Minibinder variants against a glucosylceramide beta-1,4-galactosyltransferase from Acari

Target sequence, possibly one domain of the enzyme: MAELERVFVHVKPGGRWTPGHCVARHRVAVIVPYRDRPDHLLIFLHHMHQFLRKQELDYGIYIIEQSAGDDFNRAKLLNVGYEVSKRLHDYNCFVFHDVDLIPENDRSIYACQEHPYHLSRCLDVYGYVPSYPTIFGGVSALREDHMQKVNGFSNVFWGWGGEDDDMSVRVRYSGYKLVHANCSIGRYIALKHEIQTPSEARYRLTRRSFFRIYKDGLNSLKYRVLDIVFRKLFTHVMVDLFQHTVAEATAPKR

Starting binder, 66 residues: MSPEERRRAFLRFQRRVFIARIQKYEWVLAMRARNGLDPGDAEGRDAQAGRAETRAFLAEVEAQLQ

Backbone model:
């Protein structure tokens, strides 16, 4: 970490960069759901700061770390990052980004479009074969109006899998087109990690996605921020998500 | 739009969702086979089970659209 911080002296505290102009067209929060992947985080930060600066984006990197003890809830962390980053700076685009995916092509512009946008179309581990047509996992970009209309991500997907398919349904149900990057541009390296155990409930939950859209999302989001630290290369948000509490509303936000 | 027309429109959306989800499972199984993975391992069985469940839901929706 310290050596990497010396490479990026021009990055502002909290992992922020602003172009030399007075106003950038794209003000982008990169939101990363995270727990216990220190080697991946180093690779991610090294690549992404140089990658995003080349695109002349006004950006900030947000590492949303879930506390120990509960199953990892990728989508709920993304909702938290959306709410927290909005309070910290004036962003008009939100890029939801797995820590273990690295963009290969500088022409993959990390900005929002008219419709919700899926960037990580083609992964090296699958020989860059285009993924299935309704994929929305890995790396995606949504505007605030997109997030509000779909009611954000679902909060009920604990453990691996299904939350990305749920968001894909939300996007399509809301009348948006599901736009994907071209495979010539949307190529990603998938960093190696342990095989994750699939959630036993993921199929049941994704089957019912359209019944939950207006009941389960930003409007029902409950969490507690344990700390916010403006580190050199990222804003570190540490959070409790309360998997096993019947009353998720019992803990005040801080 | 009448209540029945709204119900049929929702069923047609459900049908598209289930068709797309079957395509996802078929893609996952094809990519696993391309990489030489055992179709009988836990992930392979999970993808096959998900496909079978989704096919059943699709059949229910298609019956209601008759």
């Amino acid at each position: 970490m310290a050596e990497l911080e010396r490479v990026f002296v021009h990055v502002k505290p909290g992992g922020r960069w602003t172009p030399g102009h007075c106003v950038a067209r794209h003000r982008v929060a990169v939101i990363v759901p995270y727990r216990d992947r220190p080697d991946h985080l180093l690779i991610f930060l090294h690549h992404m700061h140089q990658f995003l600066r080349k695109q002349e984006l006004d950006y900030g990197i947000y590492i949303i770390e879930q506390s120990a003890g509960d199953d990892f809830n990728r989508a709920k962390l993304l909702n938290v990052g959306y709410e927290v980053s909005k309070r910290l700076h004036d962003y008009n685009c939100f890029v939801f980004h797995d820590v273990d995916l690295i963009p290969e092509n500088d022409r993959s512009i990390y900005a929002c479009q008219e419709h919700p946008y899926h960037l990580s179309r083609c992964l090296d581990v699958y020989g860059y074969v285009p993924s299935y047509p309704t994929i929305f996992g890995g790396v995606s970009a949504l505007r605030e109006d997109h997030m509000q209309k779909v009611n954000g991500f679902s909060n009920v997907f604990w453990g691996w899998g299904g939350e990305d398919d749920d968001m894909s349904v939300r996007v399509r149900y809301s009348g948006y087109k599901l736009v994907h990057a071209n495979c010539s541009i949307g190529r990603y390296i998938a960093l190696k990690h342990e095989i994750q155990t699939p959630s036993e409930a993921r199929y049941r939950l994704t089957r019912r996605s359209f019944f939950r859209i207006y009941k389960d999302g930003l409007n029902s989001l409950k969490y507690r921020v344990l700390d916010i630290v403006f580190r050199k290369l990222f804003t570190h948000v540490m959070v409790d998500l309360f998997q096993h509490t019947v009353a998720e509303a019992t803990a005040p936000k801080r | 739009m009448s209540p029945e027309e709204r119900r049929r429109a929702f069923l047609r959306f459900q049908r598209r969702v289930f068709i797309a989800r079957i395509q996802k499972y078929e893609w996952v199984l094809a990519m696993r086979a391309r990489n030489g993975l055992d179709p009988g391992d836990a992930e392979g069985r999970d993808a096959q089970a998900g496909r079978a469940e989704t096919r059943a839901f699709l059949a229910e929706v298609e019956a209601q659209l008759q």

The site on the target combines helical residues (Asp165, Val169, Arg172, Tyr173, Arg202, Tyr203, Arg207, Phe210 and Phe211) with loop residues (Ile195, Pro198 and several between Val125 and Thr134). The binder faces it with two helices. Every structure and binding outcome here is computed, and none comes from measurement. Each design makes one swap in the current lead, meaning the best binder so far, and is compared with it.

1. Can I order p.Glu53Trp without worrying about losing binding? Result: Yes, binding is predicted to improve. Glu53, on binder helix 2, only grazes the target's Tyr203, whereas tryptophan packs against it. The broad indole ring probably makes a better partner for this aromatic side chain than a carboxylate does. This design becomes the current lead.

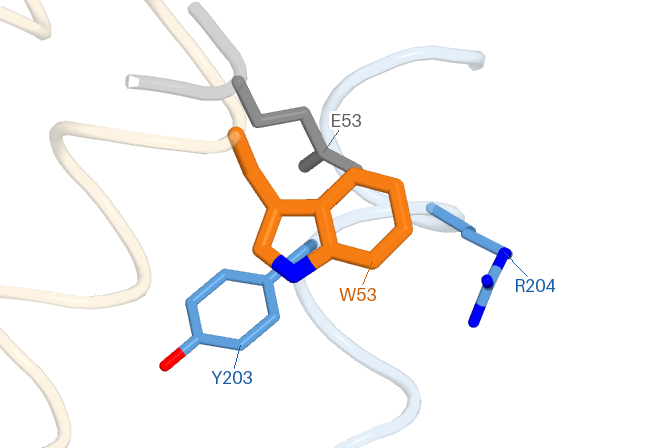
The p.Glu53Trp swap beside target Tyr203 and Arg204, with the old side chain in gray, the new one in orange and target residues in blue. These views use one predicted model apiece and draw its polar contacts as dashes; the text goes by what most predictions agree on, which may be fewer bonds.

2. Does p.Phe57Glu bring about stronger binding than that of the current lead? Result: No, predicted binding weakens. Phe57 on helix 2 lies against target Arg207. Glutamate keeps that contact and adds a salt bridge, while elsewhere binder Phe10 parts from target Tyr173. An exposed charge pair may be worth less than a ring covering the arginine. Phe57 stays.

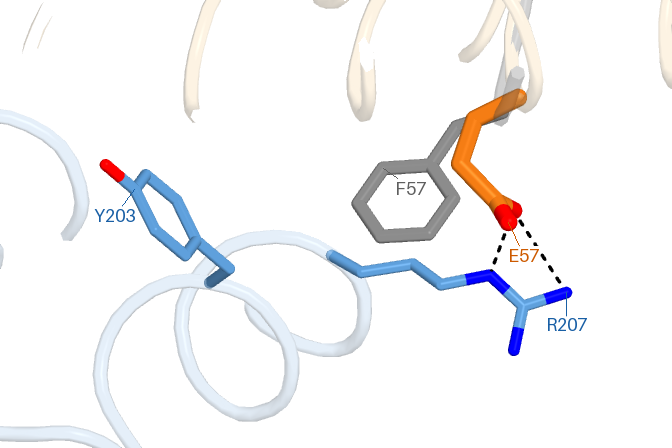
The p.Phe57Glu swap with target Tyr203 and Arg207.

3. Does the p.Tyr25Leu variant gain or lose affinity for the target? Result: It loses predicted affinity. Both residues at this helix 1 position hardly reach target Tyr203, so direct contact explains little. The cost may be indirect: although some contacts form elsewhere, the backbone hydrogen bond between binder Asp46 and Tyr203 disappears. The lead keeps Tyr25.

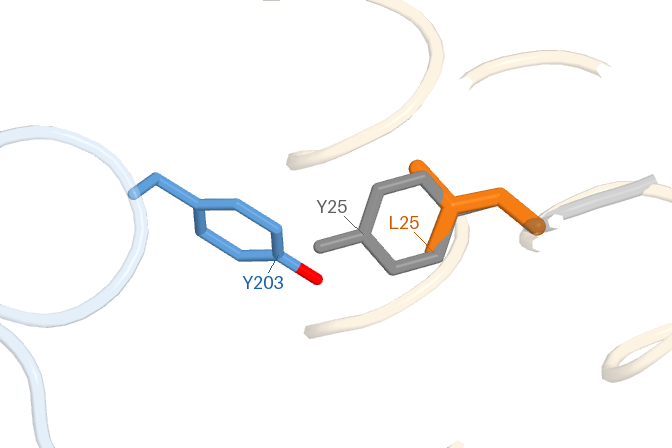
The p.Tyr25Leu swap with target Tyr203.

4. Does p.Asp46Ala hurt binding? Result: Yes, it is predicted to hurt badly. Asp46 on helix 2 rests against target Pro198, forms a salt bridge with Arg202 and hydrogen-bonds to Tyr203. Alanine has no carboxylate, which probably undoes this polar anchor. The variant cannot be placed reliably on the target, so its own contacts are unknown. Asp46 stays.

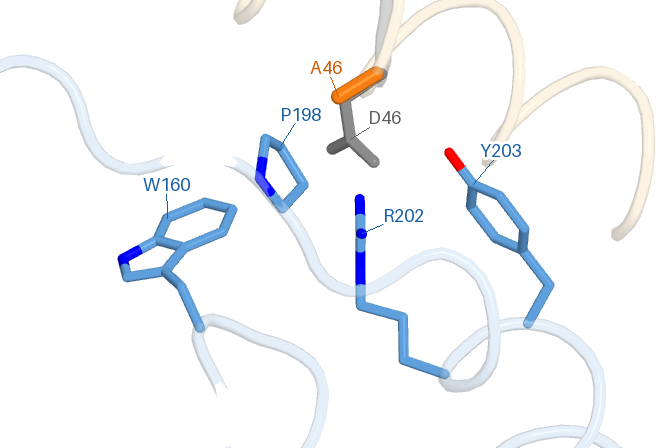
The p.Asp46Ala variant laid onto the lead's pose, with target Trp160, Pro198, Arg202 and Tyr203.

5. Gain, loss or no change from p.Arg21Leu? Result: A predicted gain. Arg21 on helix 1 hydrogen-bonds to the backbone of target Thr206. Leucine instead sits against target Asp165, and neighbouring binder Ala20 meets target Thr134. A compact nonpolar side chain may fit here more easily than a long charged one, even at the price of a hydrogen bond. The current lead now carries Leu21 and Trp53.

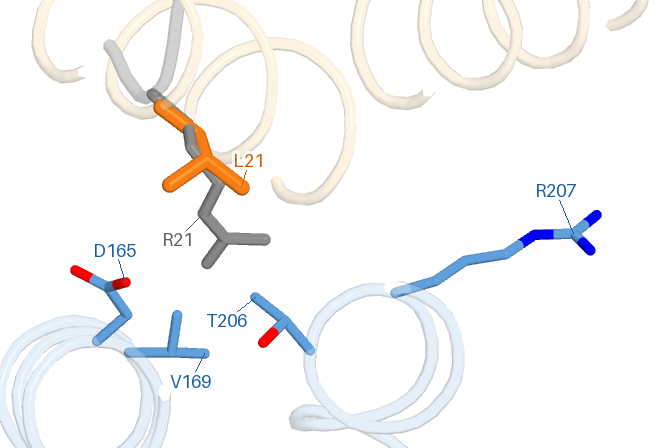
The p.Arg21Leu swap with target Asp165, Val169, Thr206 and Arg207.

6. Can I order p.Ala49Tyr without worrying about losing binding? Result: Yes, binding is expected to hold steady. Ala49 on helix 2 already touches target Tyr203, and tyrosine does the same without finding another partner. There seems to be room for a ring but no reward for it, so the lead keeps alanine.

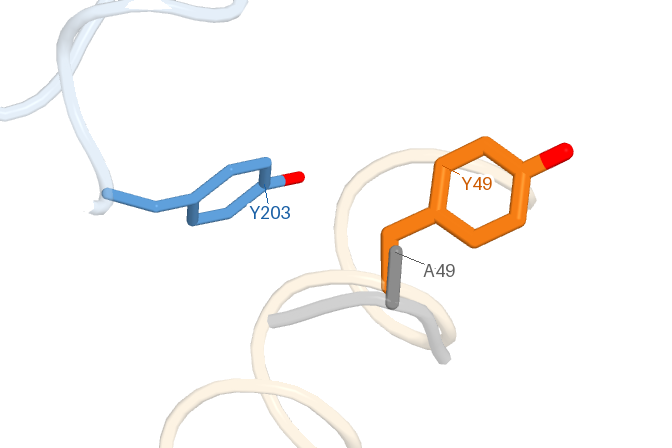
The p.Ala49Tyr swap with target Tyr203.

7. Does p.Phe10Ser bring about stronger binding than that of the current lead? Result: Yes, stronger binding is predicted. Phe10 on helix 1 contacts target Phe210 and Phe211. Serine keeps only Phe210, while binder Gln14 takes up contact with Phe211. Removing the bulky ring may let the helix settle better, though the contacts alone do not establish why. Ser10 joins Leu21 and Trp53 in the current lead.

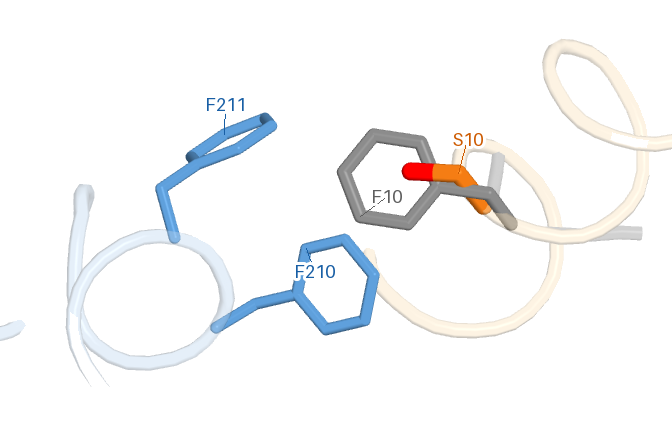
The p.Phe10Ser swap with target Phe210 and Phe211.

8. Does the p.Phe13Tyr variant gain or lose affinity for the target? Result: It loses a great deal of predicted affinity. Phe13 on helix 1 nestles among target Val169, Arg172, Tyr173 and Phe210. Tyrosine leaves Arg172, reaches Phe211 and hydrogen-bonds to the Phe210 backbone. Other hydrogen bonds appear nearby, but binder Ser10, Gln14 and Val17 each lose a packing contact. Accommodating the hydroxyl probably disturbs the surrounding nonpolar fit. Phe13 stays.

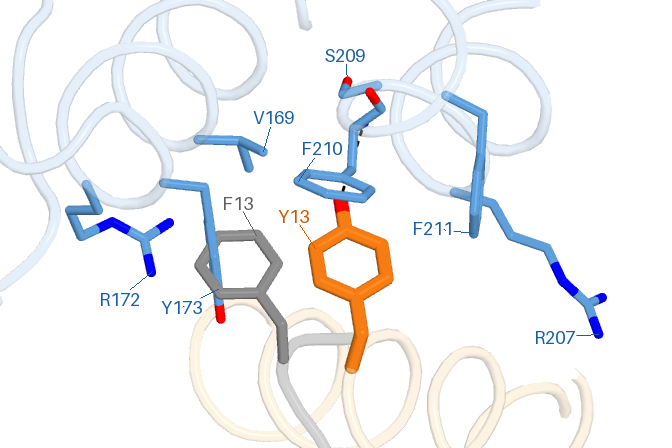
The p.Phe13Tyr swap with target residues including Val169, Arg172, Tyr173, Phe210 and Phe211.

9. Does p.Tyr25Leu hurt binding now that the lead has Ser10 and Leu21? Result: Yes, predicted binding falls sharply. Leucine now packs against target Tyr203, which Tyr25 only brushes. However, Tyr203 loses its backbone hydrogen bonds with binder Asp46 and Gly50 and its contact with Ala49. Together with design 3, this suggests that Tyr25 helps keep helix 2 seated against Tyr203. The swap is dropped.

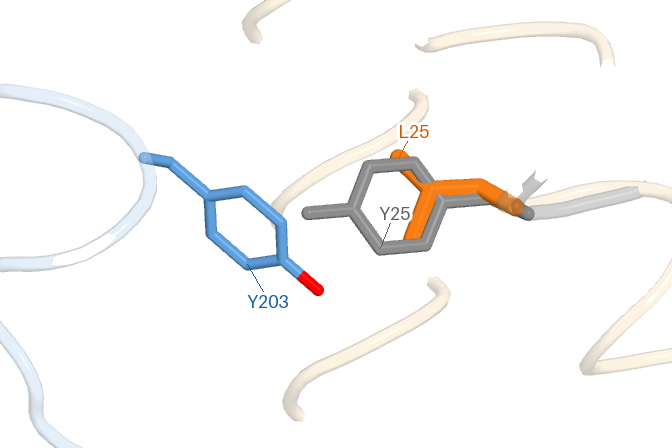
The p.Tyr25Leu swap beside target Tyr203.

10. Gain, loss or no change from p.Trp53Glu? Result: A large predicted loss. Trp53 lies against target Tyr203, while the restored glutamate makes no lasting contact with the target. Along helix 2, Ala49 also leaves Tyr203 and Glu43 leaves target Ile195. This agrees with design 1 and suggests that the indole steadies contacts beyond its own. Trp53 stays.

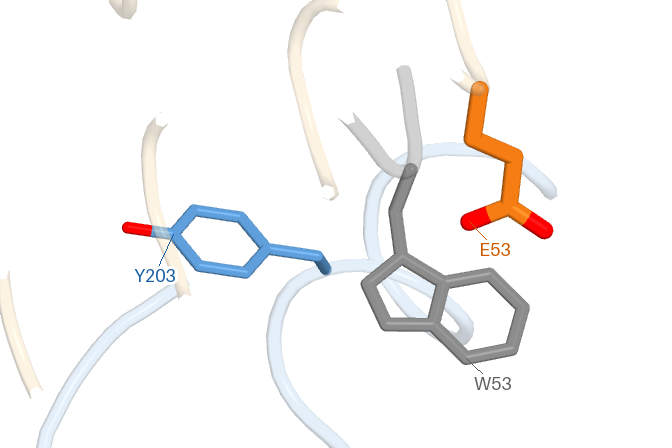
The p.Trp53Glu swap with target Tyr203.

11. Can I order p.Asn35Gln without worrying about losing binding? Result: Yes, modelled binding stays about the same. Asn35 on helix 1 skims target Val125 and Tyr126, and the longer glutamine reaches the Val125 backbone with a hydrogen bond. At the rim of the interface, that bond may do little more than replace one with water. The lead keeps Asn35.

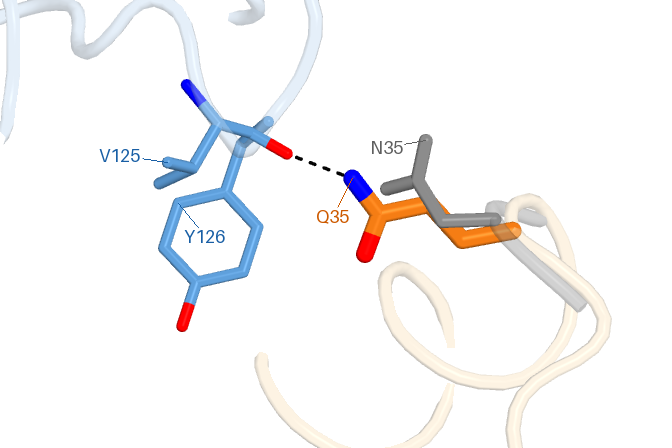
The p.Asn35Gln swap with target Val125 and Tyr126.

12. Does p.Glu43Gln bring about stronger binding than that of the current lead? Result: No; predicted binding roughly matches it. Both side chains at this helix 2 position lean on target Ile195. They are similar in shape, and a nonpolar partner presumably has little use for the charge. Binder Gly50 loses its backbone hydrogen bond to target Tyr203 without evident cost. Glu43 stays.

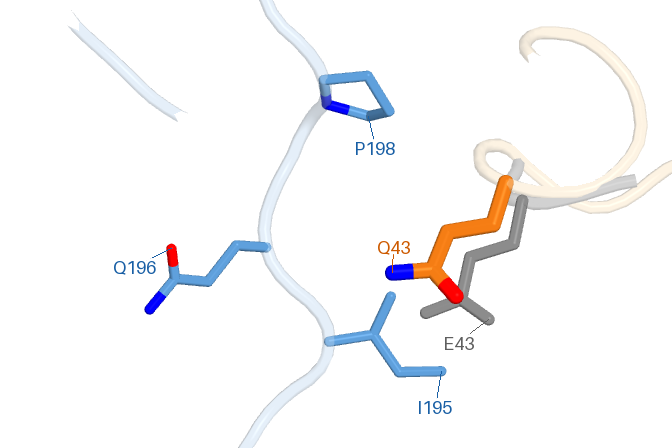
The p.Glu43Gln swap with target Ile195, Gln196 and Pro198.

13. Does the p.Val17Ala variant gain or lose affinity for the target? Result: Its predicted affinity drops steeply. Val17 on helix 1 meets target Val169. With alanine the binder shifts its pose, and residue 17 touches the target's Ile43 instead. Valine's branched side chain probably fills a space that holds the helix in register, which a lone methyl group cannot do. Val17 stays.

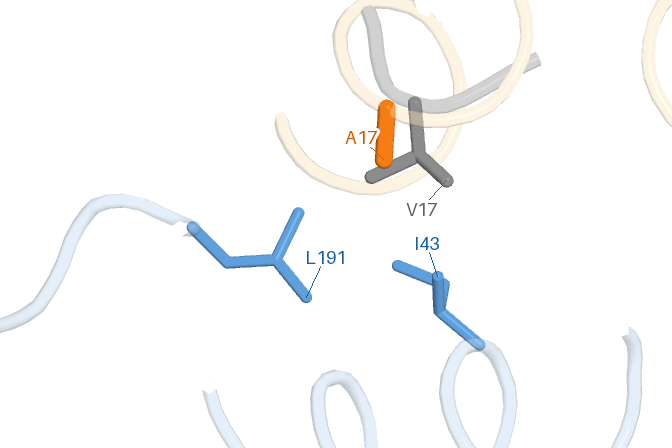
The p.Val17Ala swap, with the old binder laid onto the new pose, beside target Ile43 and Leu191.

14. Does p.Phe57Glu hurt binding when made in the current lead? Result: Yes, it hurts predicted binding. Phe57 now contacts both Tyr203 and Arg207 of the target. Glutamate again forms a salt bridge with Arg207, but it gives up Tyr203, as does binder Ala49. As in design 2, aromatic packing appears to outweigh the charge pair. Phe57 stays.

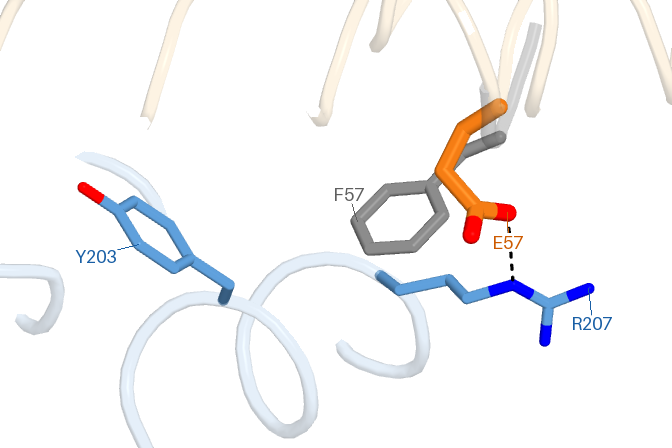
The p.Phe57Glu swap beside target Tyr203 and Arg207.

15. Gain, loss or no change from p.Glu60Asp? Result: No appreciable change is predicted. Glu60 on helix 2 forms a salt bridge with target Arg207, and aspartate preserves it despite being one carbon shorter. The flexible arginine can probably adjust to either acid. The lead keeps Glu60.

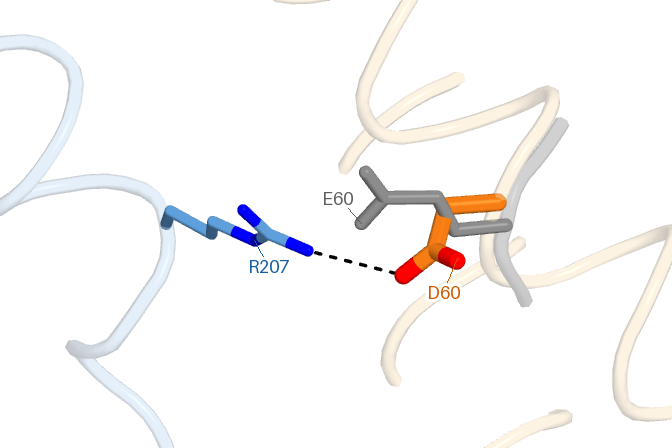
The p.Glu60Asp swap with target Arg207.

16. Can I order p.Gly50Val without worrying about losing binding? Result: No, binding is expected to drop. Gly50 on helix 2 makes a backbone hydrogen bond with target Tyr203, which valine replaces with packing. Designs 12 and 15 lose that bond harmlessly, so the likelier cause is added bulk pushing the helix away. Consistent with this, binder Glu43 leaves target Ile195, and binder Asp46 loses both its Pro198 contact and its backbone bond with Tyr203. Gly50 stays.

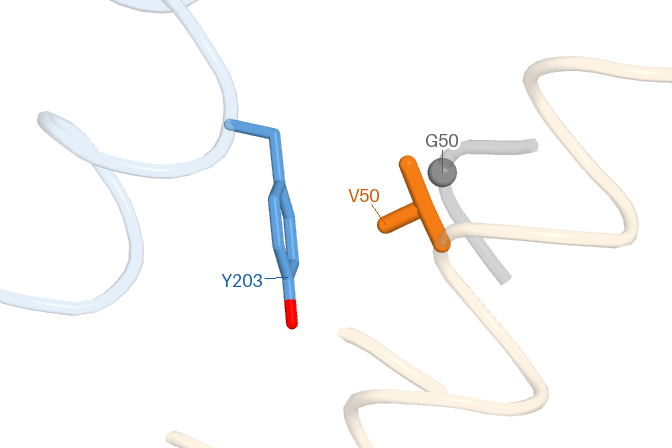
The p.Gly50Val swap with target Tyr203.

17. Does p.Trp27Met bring about stronger binding than that of the current lead? Result: No, computed binding is far weaker. Trp27 on helix 1 spans target Tyr126, Pro130, Ser131 and Tyr132 and hydrogen-bonds to the Pro130 backbone. Methionine reaches only Tyr132 and Pro133. It has neither the flat surface nor the ring NH of tryptophan, and new contacts from binder Gln23 and Val28 apparently cannot compensate. Trp27 stays.

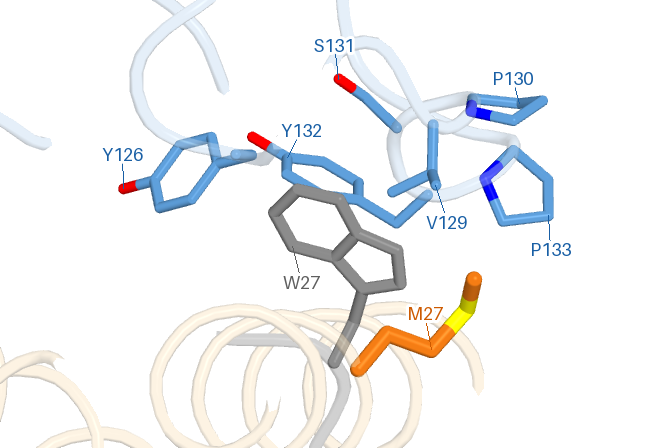
The p.Trp27Met swap with target Tyr126, Val129, Pro130, Ser131, Tyr132 and Pro133.

18. Does the p.Phe13Val variant gain or lose affinity for the target? Result: Neither; predicted affinity is essentially unchanged. Valine keeps target Tyr173 and Phe210 but lets go of Val169 and Arg172, while binder Val17 gains contact with Tyr173. Set beside design 8, this suggests that the position accepts a smaller nonpolar group more readily than an added hydroxyl. The lead keeps Phe13.

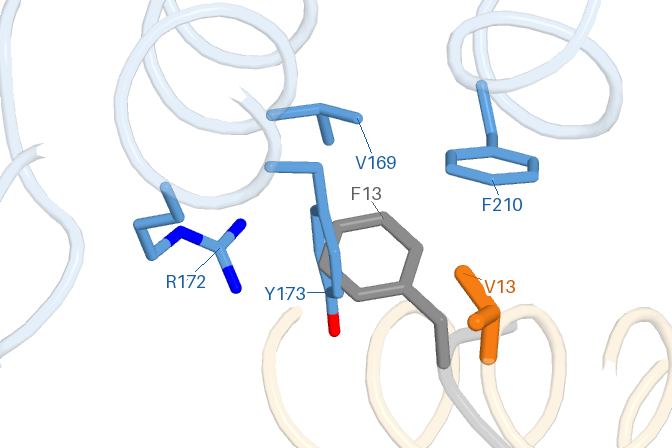
The p.Phe13Val swap with target Val169, Arg172, Tyr173 and Phe210.

The best binder overall is design 7, which carries p.Phe10Ser, p.Arg21Leu and p.Glu53Trp. It is predicted to bind far better than the starting binder, and its interface is modelled with confidence.

Its sequence: MSPEERRRASLRFQRRVFIALIQKYEWVLAMRARNGLDPGDAEGRDAQAGRAWTRAFLAEVEAQLQ

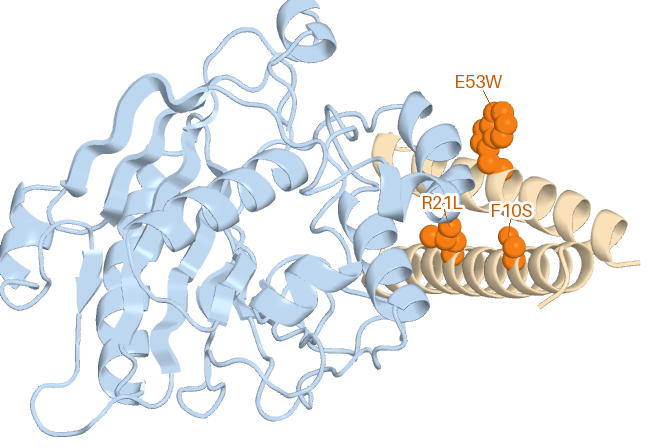
The whole final complex, with the target in pale blue, the binder in pale orange and the side chains that differ from the start as orange spheres.

On binder helix 1, the predictions favor tryptophan at 27 against the target loop from Tyr126 to Tyr132, valine at 17 against target Val169, and a nonpolar residue at 13, either phenylalanine or valine, against target Tyr173 and Phe210. They prefer small serine to phenylalanine at 10 and leucine to arginine at 21. Tyrosine at 25 is worth keeping despite its scant direct contact. Binder Lys24 pairs with target Asp165, though no swap tests its importance.

On helix 2, the predictions favor surrounding target Tyr203, with aspartate at 46 to bond with it and with Arg202, glycine at 50 to leave it room, and aromatic rings at 53 and 57 to pack against it. Either acid serves at 60, and positions 35, 43 and 49 tolerate the swaps tried. The changes to avoid are trimming Val17 or Asp46 to alanine, replacing the rings at 25 or 27 with aliphatic chains, adding a hydroxyl to Phe13, adding bulk at 50, and putting glutamate at 53 or 57, even where it offers a new salt bridge.